The target was an Mss4-like protein from Sordariales, possibly a single domain of it: MSAPYHGSCLCDGVRFTVSSGPMGITECYCGHCRKGSGGNSQIMAVFAGKDVTFESGQDRVATYTFTNTTSGKGKDKTFCKTCGAQLWTVPDAAKSSNLLLIRTSLLDEGLEMKPDNAIFTRTRPAWVPAIEGVENHEAAP

The starting binder was a nanobody of 113 residues, numbered here sequentially along the chain: DVQLQASGGGSVQAGGSLRLSCVASQNILDFYMVGWYRQVPGSQRERVALIILGDIFYAGSVEGRFTISRDNAKNSIYLQMNNLKPEDSAVYYCRAVGFNDYWGQGTQVTVSS

Modelled complex:
Amino acid sequence: MSAPYHGSCLCDGVRFTVSSGPMGITECYCGHCRKGSGGNSQIMAVFAGKDVTFESGQDRVATYTFTNTTSGKGKDKTFCKTCGAQLWTVPDAAKSSNLLLIRTSLLDEGLEMKPDNAIFTRTRPAWVPAIEGVENHEAAP
Amino acid sequence: DVQLQASGGGSVQAGGSLRLSCVASQNILDFYMVGWYRQVPGSQRERVALIILGDIFYAGSVEGRFTISRDNAKNSIYLQMNNLKPEDSAVYYCRAVGFNDYWGQGTQVTVSS
Repeated sequence: MSAPYHGSCLCDGVRFTVSSGPMGITECYCGHCRKGSGGNSQIMAVFAGKDVTFESGQDRVATYTFTNTTSGKGKDKTFCKTCGAQLWTVPDAAKSSNLLLIRTSLLDEGLEMKPDNAIFTRTRPAWVPAIEGVENHEAAP
Repeated sequence: DVQLQASGGGSVQAGGSLRLSCVASQNILDFYMVGWYRQVPGSQRERVALIILGDIFYAGSVEGRFTISRDNAKNSIYLQMNNLKPEDSAVYYCRAVGFNDYWGQGTQVTVSS
């Protein structure tokens, strides 16, 4: 896969591109990611934030900040106000991170983005098998 | 290119403490995974403590005794090692993963009984 990557929300009102490849692809099983995705986990491609460009719909996004994290620093979840689709997460709040964690389900190229690591696997449902070849990280309590 | 310089190793009695430091030559906020691994001669390098996307993960053998942290202003990653045991003796390597995978040169930790 090569840049650029193309993303959109469910209603197509928000469109964006990413001009570089992802640094890594992480599957997260924490409670926030399960609730945010509505599934067993959230799969996120890690990009440099400077490489993400809105093509349309920037005025349709909103941010939800949560602070119940191991570090105590807030994480910003950006979503479409119209359809509710979560676009990305900014770890460590915007002031202390250069990364965007883009949900692979929003990327046209996302079907080919196999995770290379999984985090918070202590809360993976027992009936969900681990993805083969993926490094697993359970959690800090 | 990125360079990681590890320091703070040494010899200590069992039950003692050491603090390891790793200084990066560029902004550590550009990495999605940073942390510490260790290696005993004849064995594979093993995970000790990682910060992945801002969240902290420990190996079970060190949980509750070791604390990883970072100081973004100093481009530094730290490992506070308390209640050290002889089995913690190893060369400790820092790692930073972004677009590329970088390793420090290592620092020796020796814990005597």

The site lay mainly on target strands and adjoining loops. Binder Y32 and L53 covered a patch around target M23, T26 and V46, with binder F99 at its edge, while binder I52 and F57 rested on a patch around target I119 and H137. All structures and binding effects were computed, and none was measured. Each mutant was made from and compared with the reference, the best design up to that point.

Adding D30S/F57L/F99L to the starting binder was predicted to make binding far weaker. Binder D30 had hydrogen-bonded to target N98, F57 had spanned target I119, F120 and H137 through A139, and F99 had met target S20, M23 and A48. Losing two aromatic rings may have been costly, but the mutant could not be placed reliably.

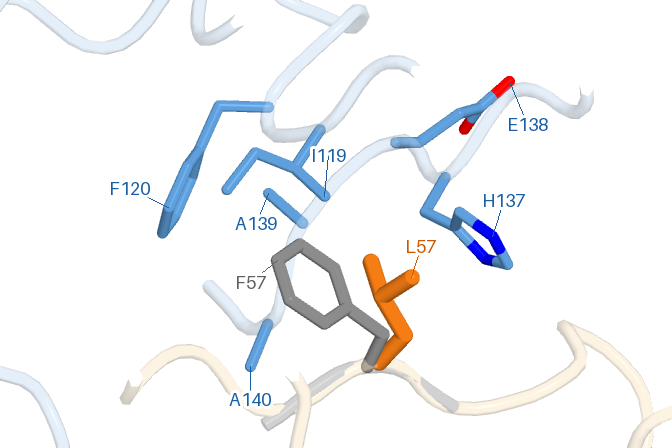
F57L laid onto the earlier pose, with the old side chain gray, the new one orange and target residues, including I119, F120 and H137, blue. In every panel, a dashed line is a polar contact in that particular model; the text goes by what most predictions agree on, which may be fewer bonds.

The binder with G54K/D55N/Y58Q was a much weaker predicted hit than the reference. In CDR2, D55 had formed a salt bridge with target K75, which neutral asparagine cannot reproduce. G54 had only grazed target S71, and Y58 had made no lasting contact. Without a dependable model of the complex, lost charge pairing could not be separated from altered loop shape.

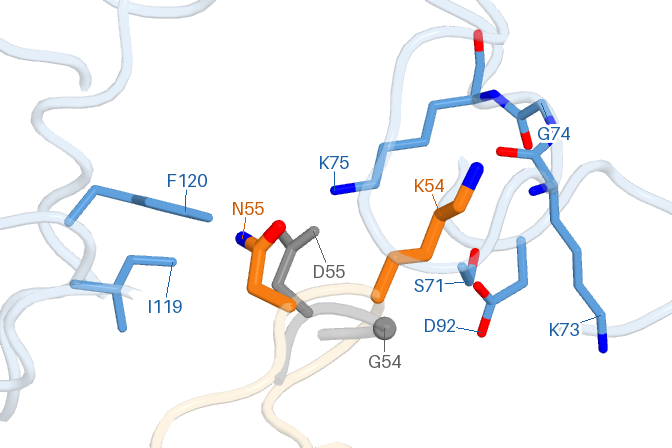
G54K/D55N laid onto the earlier pose, near target S71, K75 and F120.

With D55Y/V97R/G98Q in place, predicted binding rose, and this mutant became the reference. Position 55 traded its salt bridge for packing against target P91, A93 and F120 and a hydrogen bond to target D92. In CDR3, R97 reached the target where valine had not, pairing with D116 and bonding to the M23 backbone, while binder Q98 settled against M23. The unchanged binder Y32 gained hydrogen bonds to target T26, D116 and N117. This polar network plausibly helped, although no substitution was isolated.

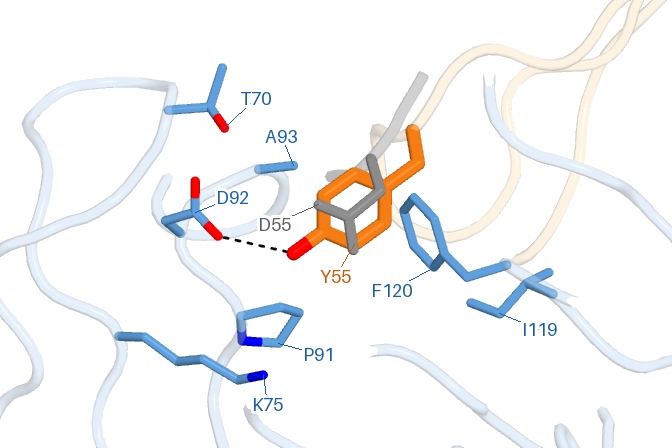
D55Y among target K75, P91, D92, A93 and F120.

Introduced into the new reference, L29F/R97Y/Q98W produced a large loss in modelled binding. Binder Y97 merely brushed target M23 and D116, losing both of arginine's polar links. W98 lay against target M23 as glutamine had, and F29 in CDR1 found no steady partner. The missing positive charge opposite D116 was the likeliest explanation.

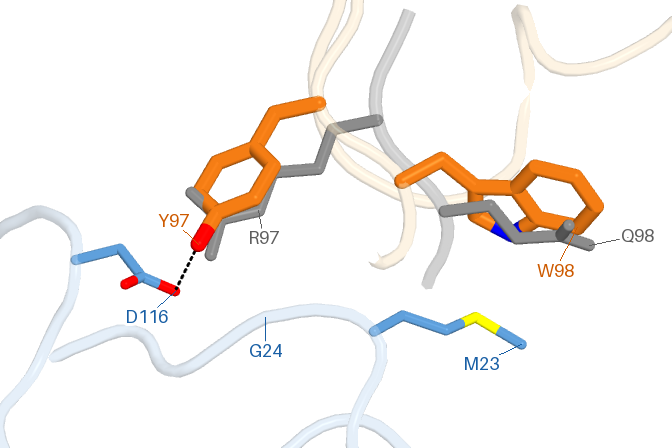
R97Y/Q98W beside target M23, G24 and D116.

Under Y32T/Y55R/Q98E, computed affinity went down steeply, and no trustworthy pose emerged. Threonine was probably too short to replace the packing and hydrogen bonds of Y32 in CDR1. The other substitutions put charges where neutral side chains had met target F120 and M23, which may have added to the loss.

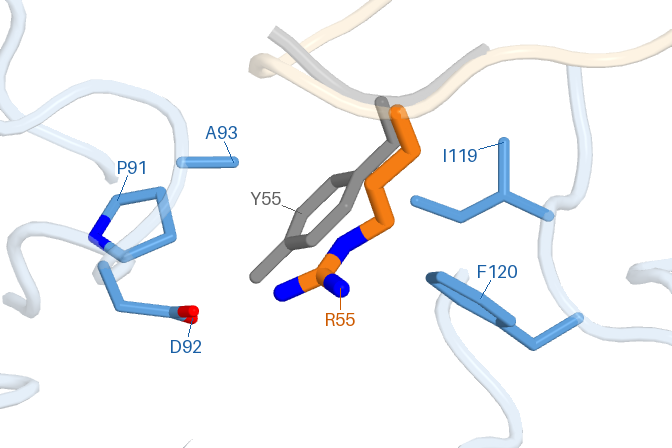
Y55R laid onto the earlier pose, near target P91, D92 and F120.

Adding L29Y/M33Q/L50N was predicted to make binding tighter, and all three were carried forward. Q33 in CDR1 hydrogen-bonded to target N117, and N50 in CDR2 packed against target H137, where their nonpolar predecessors had scarcely made contact. Target E135 also engaged binder Y37 and formed a salt bridge with binder R95. Since Y29 only skimmed target S97, the gain seemed to come from a better match to the polar strand residues.

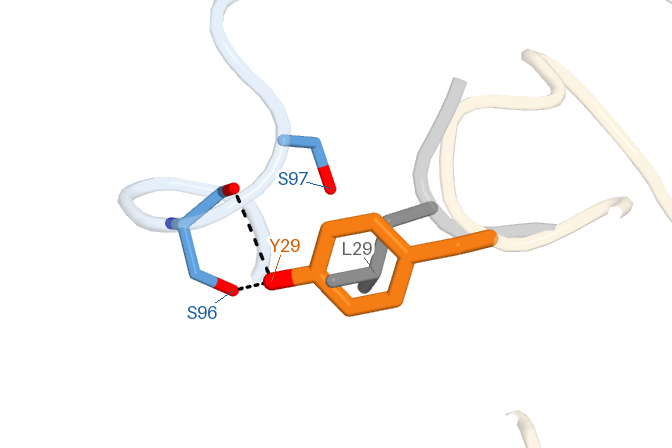
L29Y beside target S96 and S97.

The binder with D30N/F99Y/D101E was a comparable predicted hit, so the reference stood. N30 gained a hydrogen bond to target S97, Y99 covered target G21, P22 and M23 just as phenylalanine had, and binder position 101 remained out of steady contact. An extra hydrogen bond thus did not guarantee a net benefit.

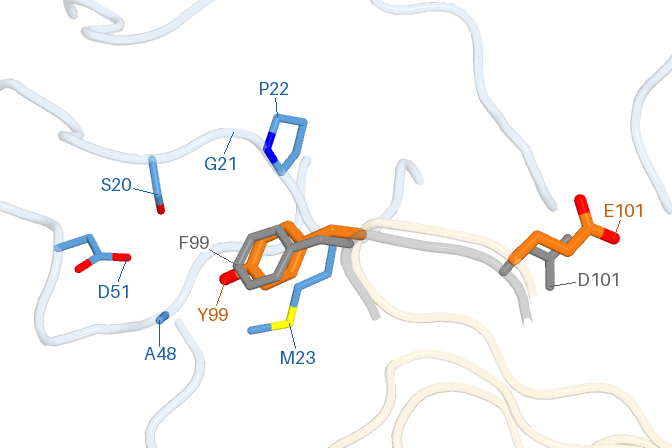
F99Y/D101E with target G21, P22 and M23.

With L53P/Y55F/R95I in place, predicted binding fell sharply, and the binder's placement became uncertain. L53 had rested on target T26, V46 and L101, Y55 on target F120, and R95 had paired with target E135. Proline may have distorted CDR2, and isoleucine could not supply the charge for that pairing.

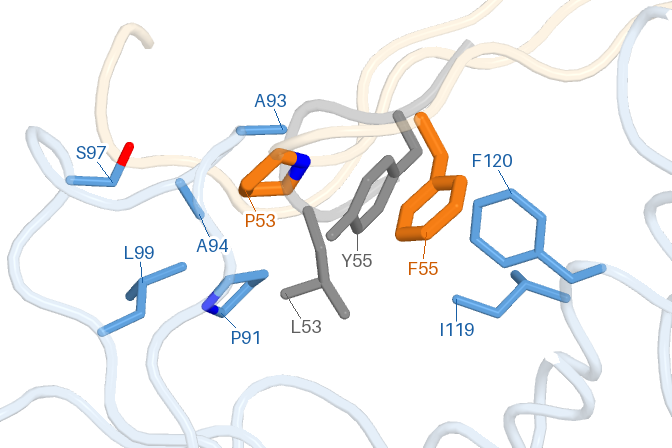
L53P/Y55F laid onto the earlier pose, near target P91, A94, I119 and F120.

Introduced into the reference, V34M/F99Y/N100G produced a gain in modelled binding, and this mutant took its place. Neither binder position 34 nor 100 held a target contact before or after. Y99 kept only target M23 among phenylalanine's partners, while binder R97 regained a hydrogen bond to the M23 backbone that had lapsed. The contacts explained little, though glycine may have let CDR3 settle more favorably.

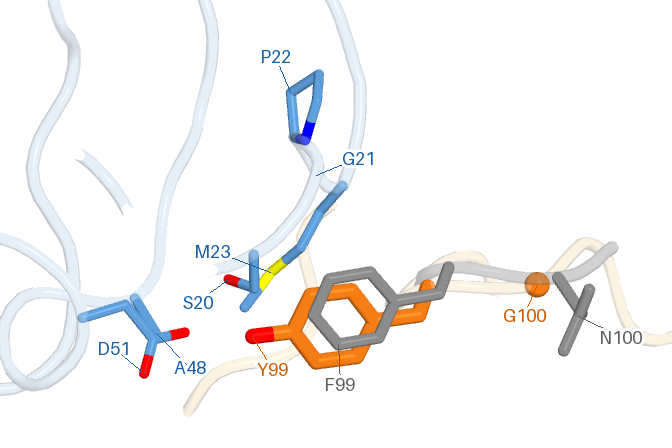
F99Y/N100G with target G21, P22 and M23.

Under D30Y/Y32N/Q33L, computed affinity went far down. N32 touched target G24 but lost tyrosine's packing on target M23 and V46 and its hydrogen bonds to T26, D116 and N117. The leucine side chain at binder position 33 could not bond to target N117, and position 30 stayed marginal. Dismantling the CDR1 polar network probably accounted for much of the drop.

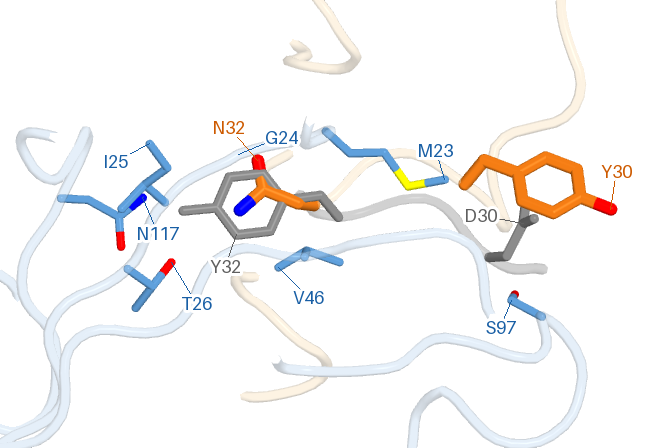
D30Y/Y32N near target M23, G24, T26, V46 and N117.

Adding F57I/Q98F/Y99T was expected to weaken binding greatly. I57 retained target I119 and H137 but no longer reached F120 or A139. In CDR3, F98 still lay on target M23, whereas T99 lost that contact. The smaller, branched side chains appeared to cover too little of the surface the rings had occupied.

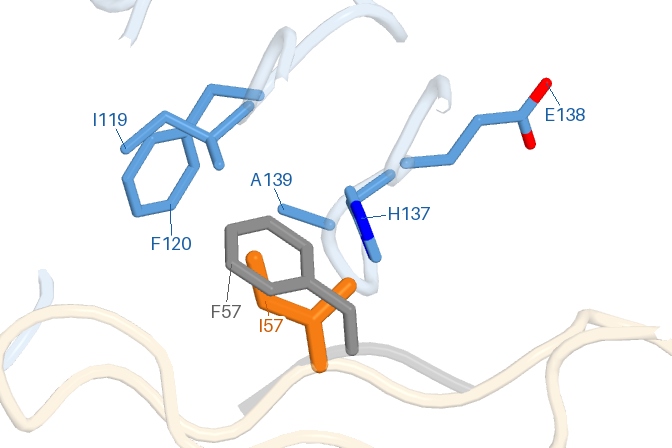
F57I among target I119, F120, H137 and A139.

The binder with Y29L/Y55F/F57R was a far weaker predicted hit. L29 gained contacts with target S96 through N98, and F55 packed more widely, but R57 kept only target A139. Hydrogen bonds from binder Y32, Q33 and Y37 to target D116, N117 and E135 also vanished. A flexible, charged side chain seemed ill suited to the nonpolar surface of target I119 and F120.

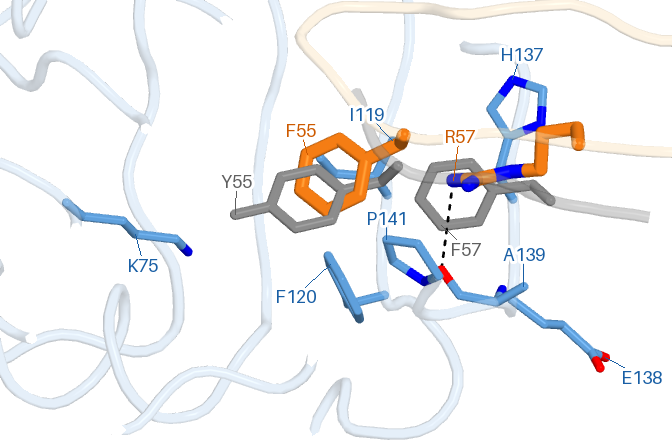
Y55F/F57R near target I119, F120, A139 and P141.

With Y29Q/D30N/Y99L in place, predicted binding stayed about level, and the reference was retained. Q29 bonded to the backbone of target S96, while binder N30 and L99 made only glancing contacts and binder Q98 slipped off target M23. These positions appeared tolerant, although gains and losses could have cancelled.

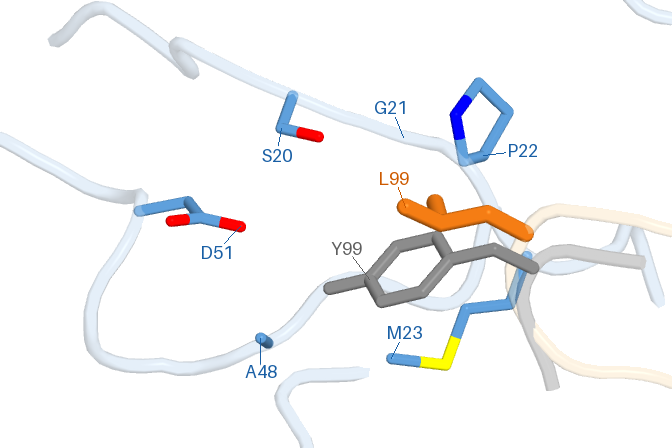
Y99L beside target S20, G21, P22 and M23.

Introduced into the reference, Y29F/I52E/L53V produced a heavy loss in computed binding. E52 hydrogen-bonded to target N117 and kept I119 but let go of H137. The shorter V53 lost leucine's close fit against target T26, V46 and L101. New contacts between F29 and target S97 did not compensate, suggesting that nonpolar bulk in CDR2 mattered more.

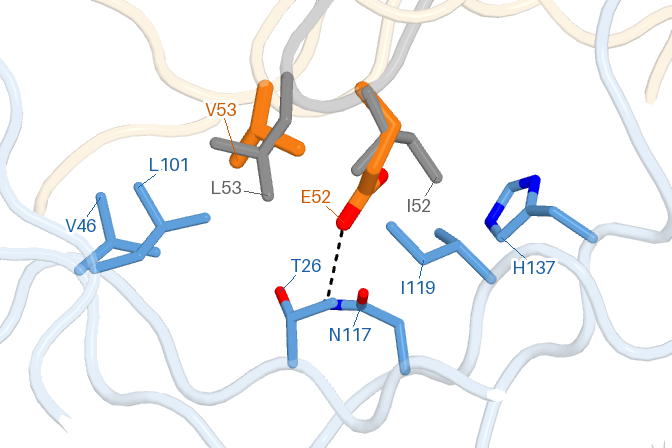
I52E/L53V among target T26, V46, L101, N117 and I119.

Under D30T/F57E/Y99F, predicted affinity dropped markedly. T30 remained peripheral and F99 covered target G21 through M23, but E57 held only target H137, albeit with a hydrogen bond. Binder Y32 and Q33 lost contacts too. Because phenylalanine at 99 had served in earlier references, the glutamate was the main suspect.

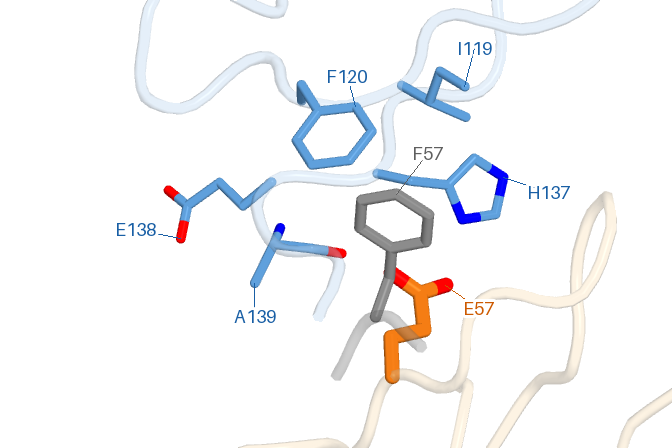
F57E near target I119, F120 and H137.

Adding Y29L/F57Y/Q98G was predicted to make binding much weaker. L29 met target S96, but Y57 lost target F120 and G98 hardly reached target M23. Binder Y32 lost its bonds to target T26 and N117, and Q33 its bond to N117. The added hydroxyl or a looser CDR3 may have shifted the binder, so an aromatic ring at 57 was no assurance of fit.

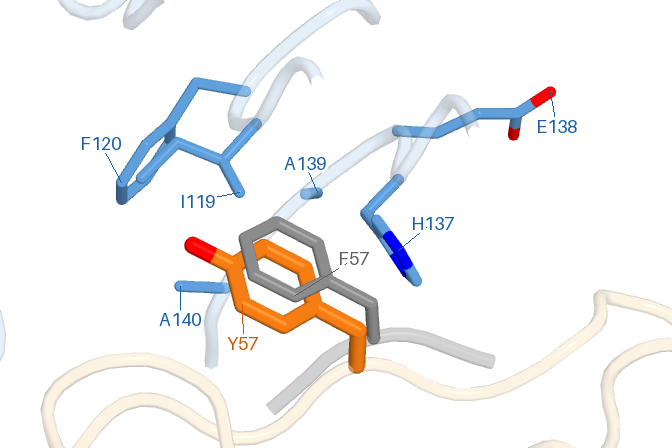
F57Y among target I119, F120, H137 and A139.

The binder with Y32R/F57L/Q98E was a far weaker hit in the prediction. R32 paired with target D116 and bonded to the M23 backbone, but lacked tyrosine's links to target T26, V46 and N117. Binder Q33 and R97 lost hydrogen bonds, and E98 only grazed target M23. L57 kept phenylalanine's partners, so the contacts pointed more toward disruption around binder position 32.

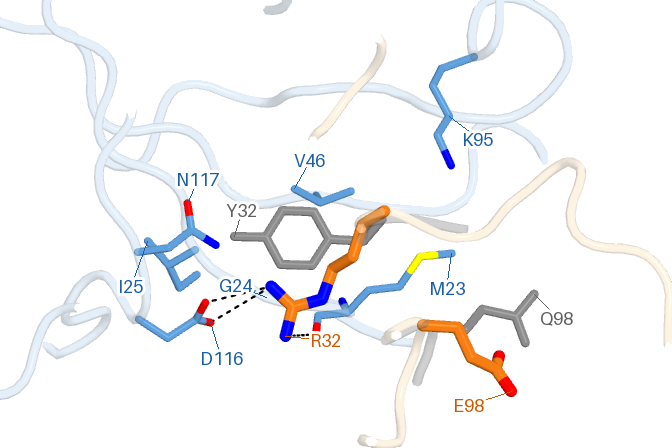
Y32R/Q98E near target M23, V46, D116 and N117.

The best design overall was the reference established by V34M/F99Y/N100G, which also carried D55Y/V97R/G98Q and L29Y/M33Q/L50N. It was predicted to bind far better than the starting nanobody, with a confidently modelled interface.

Its sequence was: DVQLQASGGGSVQAGGSLRLSCVASQNIYDFYQMGWYRQVPGSQRERVANIILGYIFYAGSVEGRFTISRDNAKNSIYLQMNNLKPEDSAVYYCRARQYGDYWGQGTQVTVSS

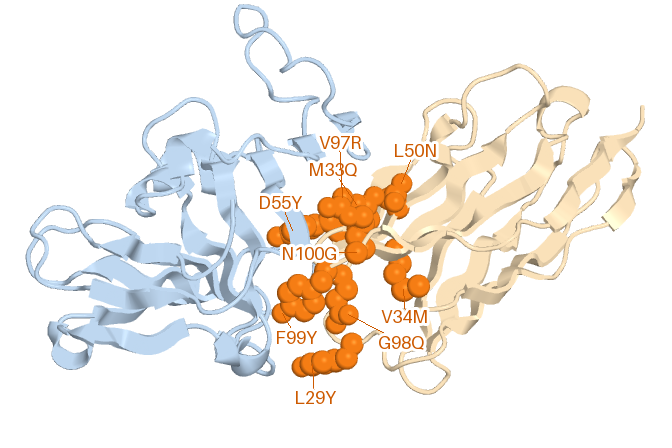
The final complex, with the target pale blue, the binder pale orange and side chains that differ from the start as orange spheres.

The predictions favored a binder that joined nonpolar packing to a connected polar network. In CDR1 they favored tyrosine at 32, packed on target M23, G24 and V46 and bonded to T26, D116 and N117, with glutamine at 33 also engaging N117. In CDR2 they favored nonpolar I52 and L53 against the target strands, Y55 on target F120, F57 across target I119, F120, H137 and A139, and the small polar N50 beside H137. Binder arginines at 95 and 97 matched target E135 and D116, while framework Y37 and R47 bonded to target E135 and the N136 backbone. Binder Q98 and Y99 bordered target M23, and binder positions 29, 30 and 99 allowed some variety.

The predictions disfavored every mutant that replaced Y32 or F57, altered I52 or L53, or removed either CDR3 arginine, and new contacts at the rim did not rescue such mutants. Because substitutions always came in groups, these preferences were inferences from recurring patterns rather than isolated effects.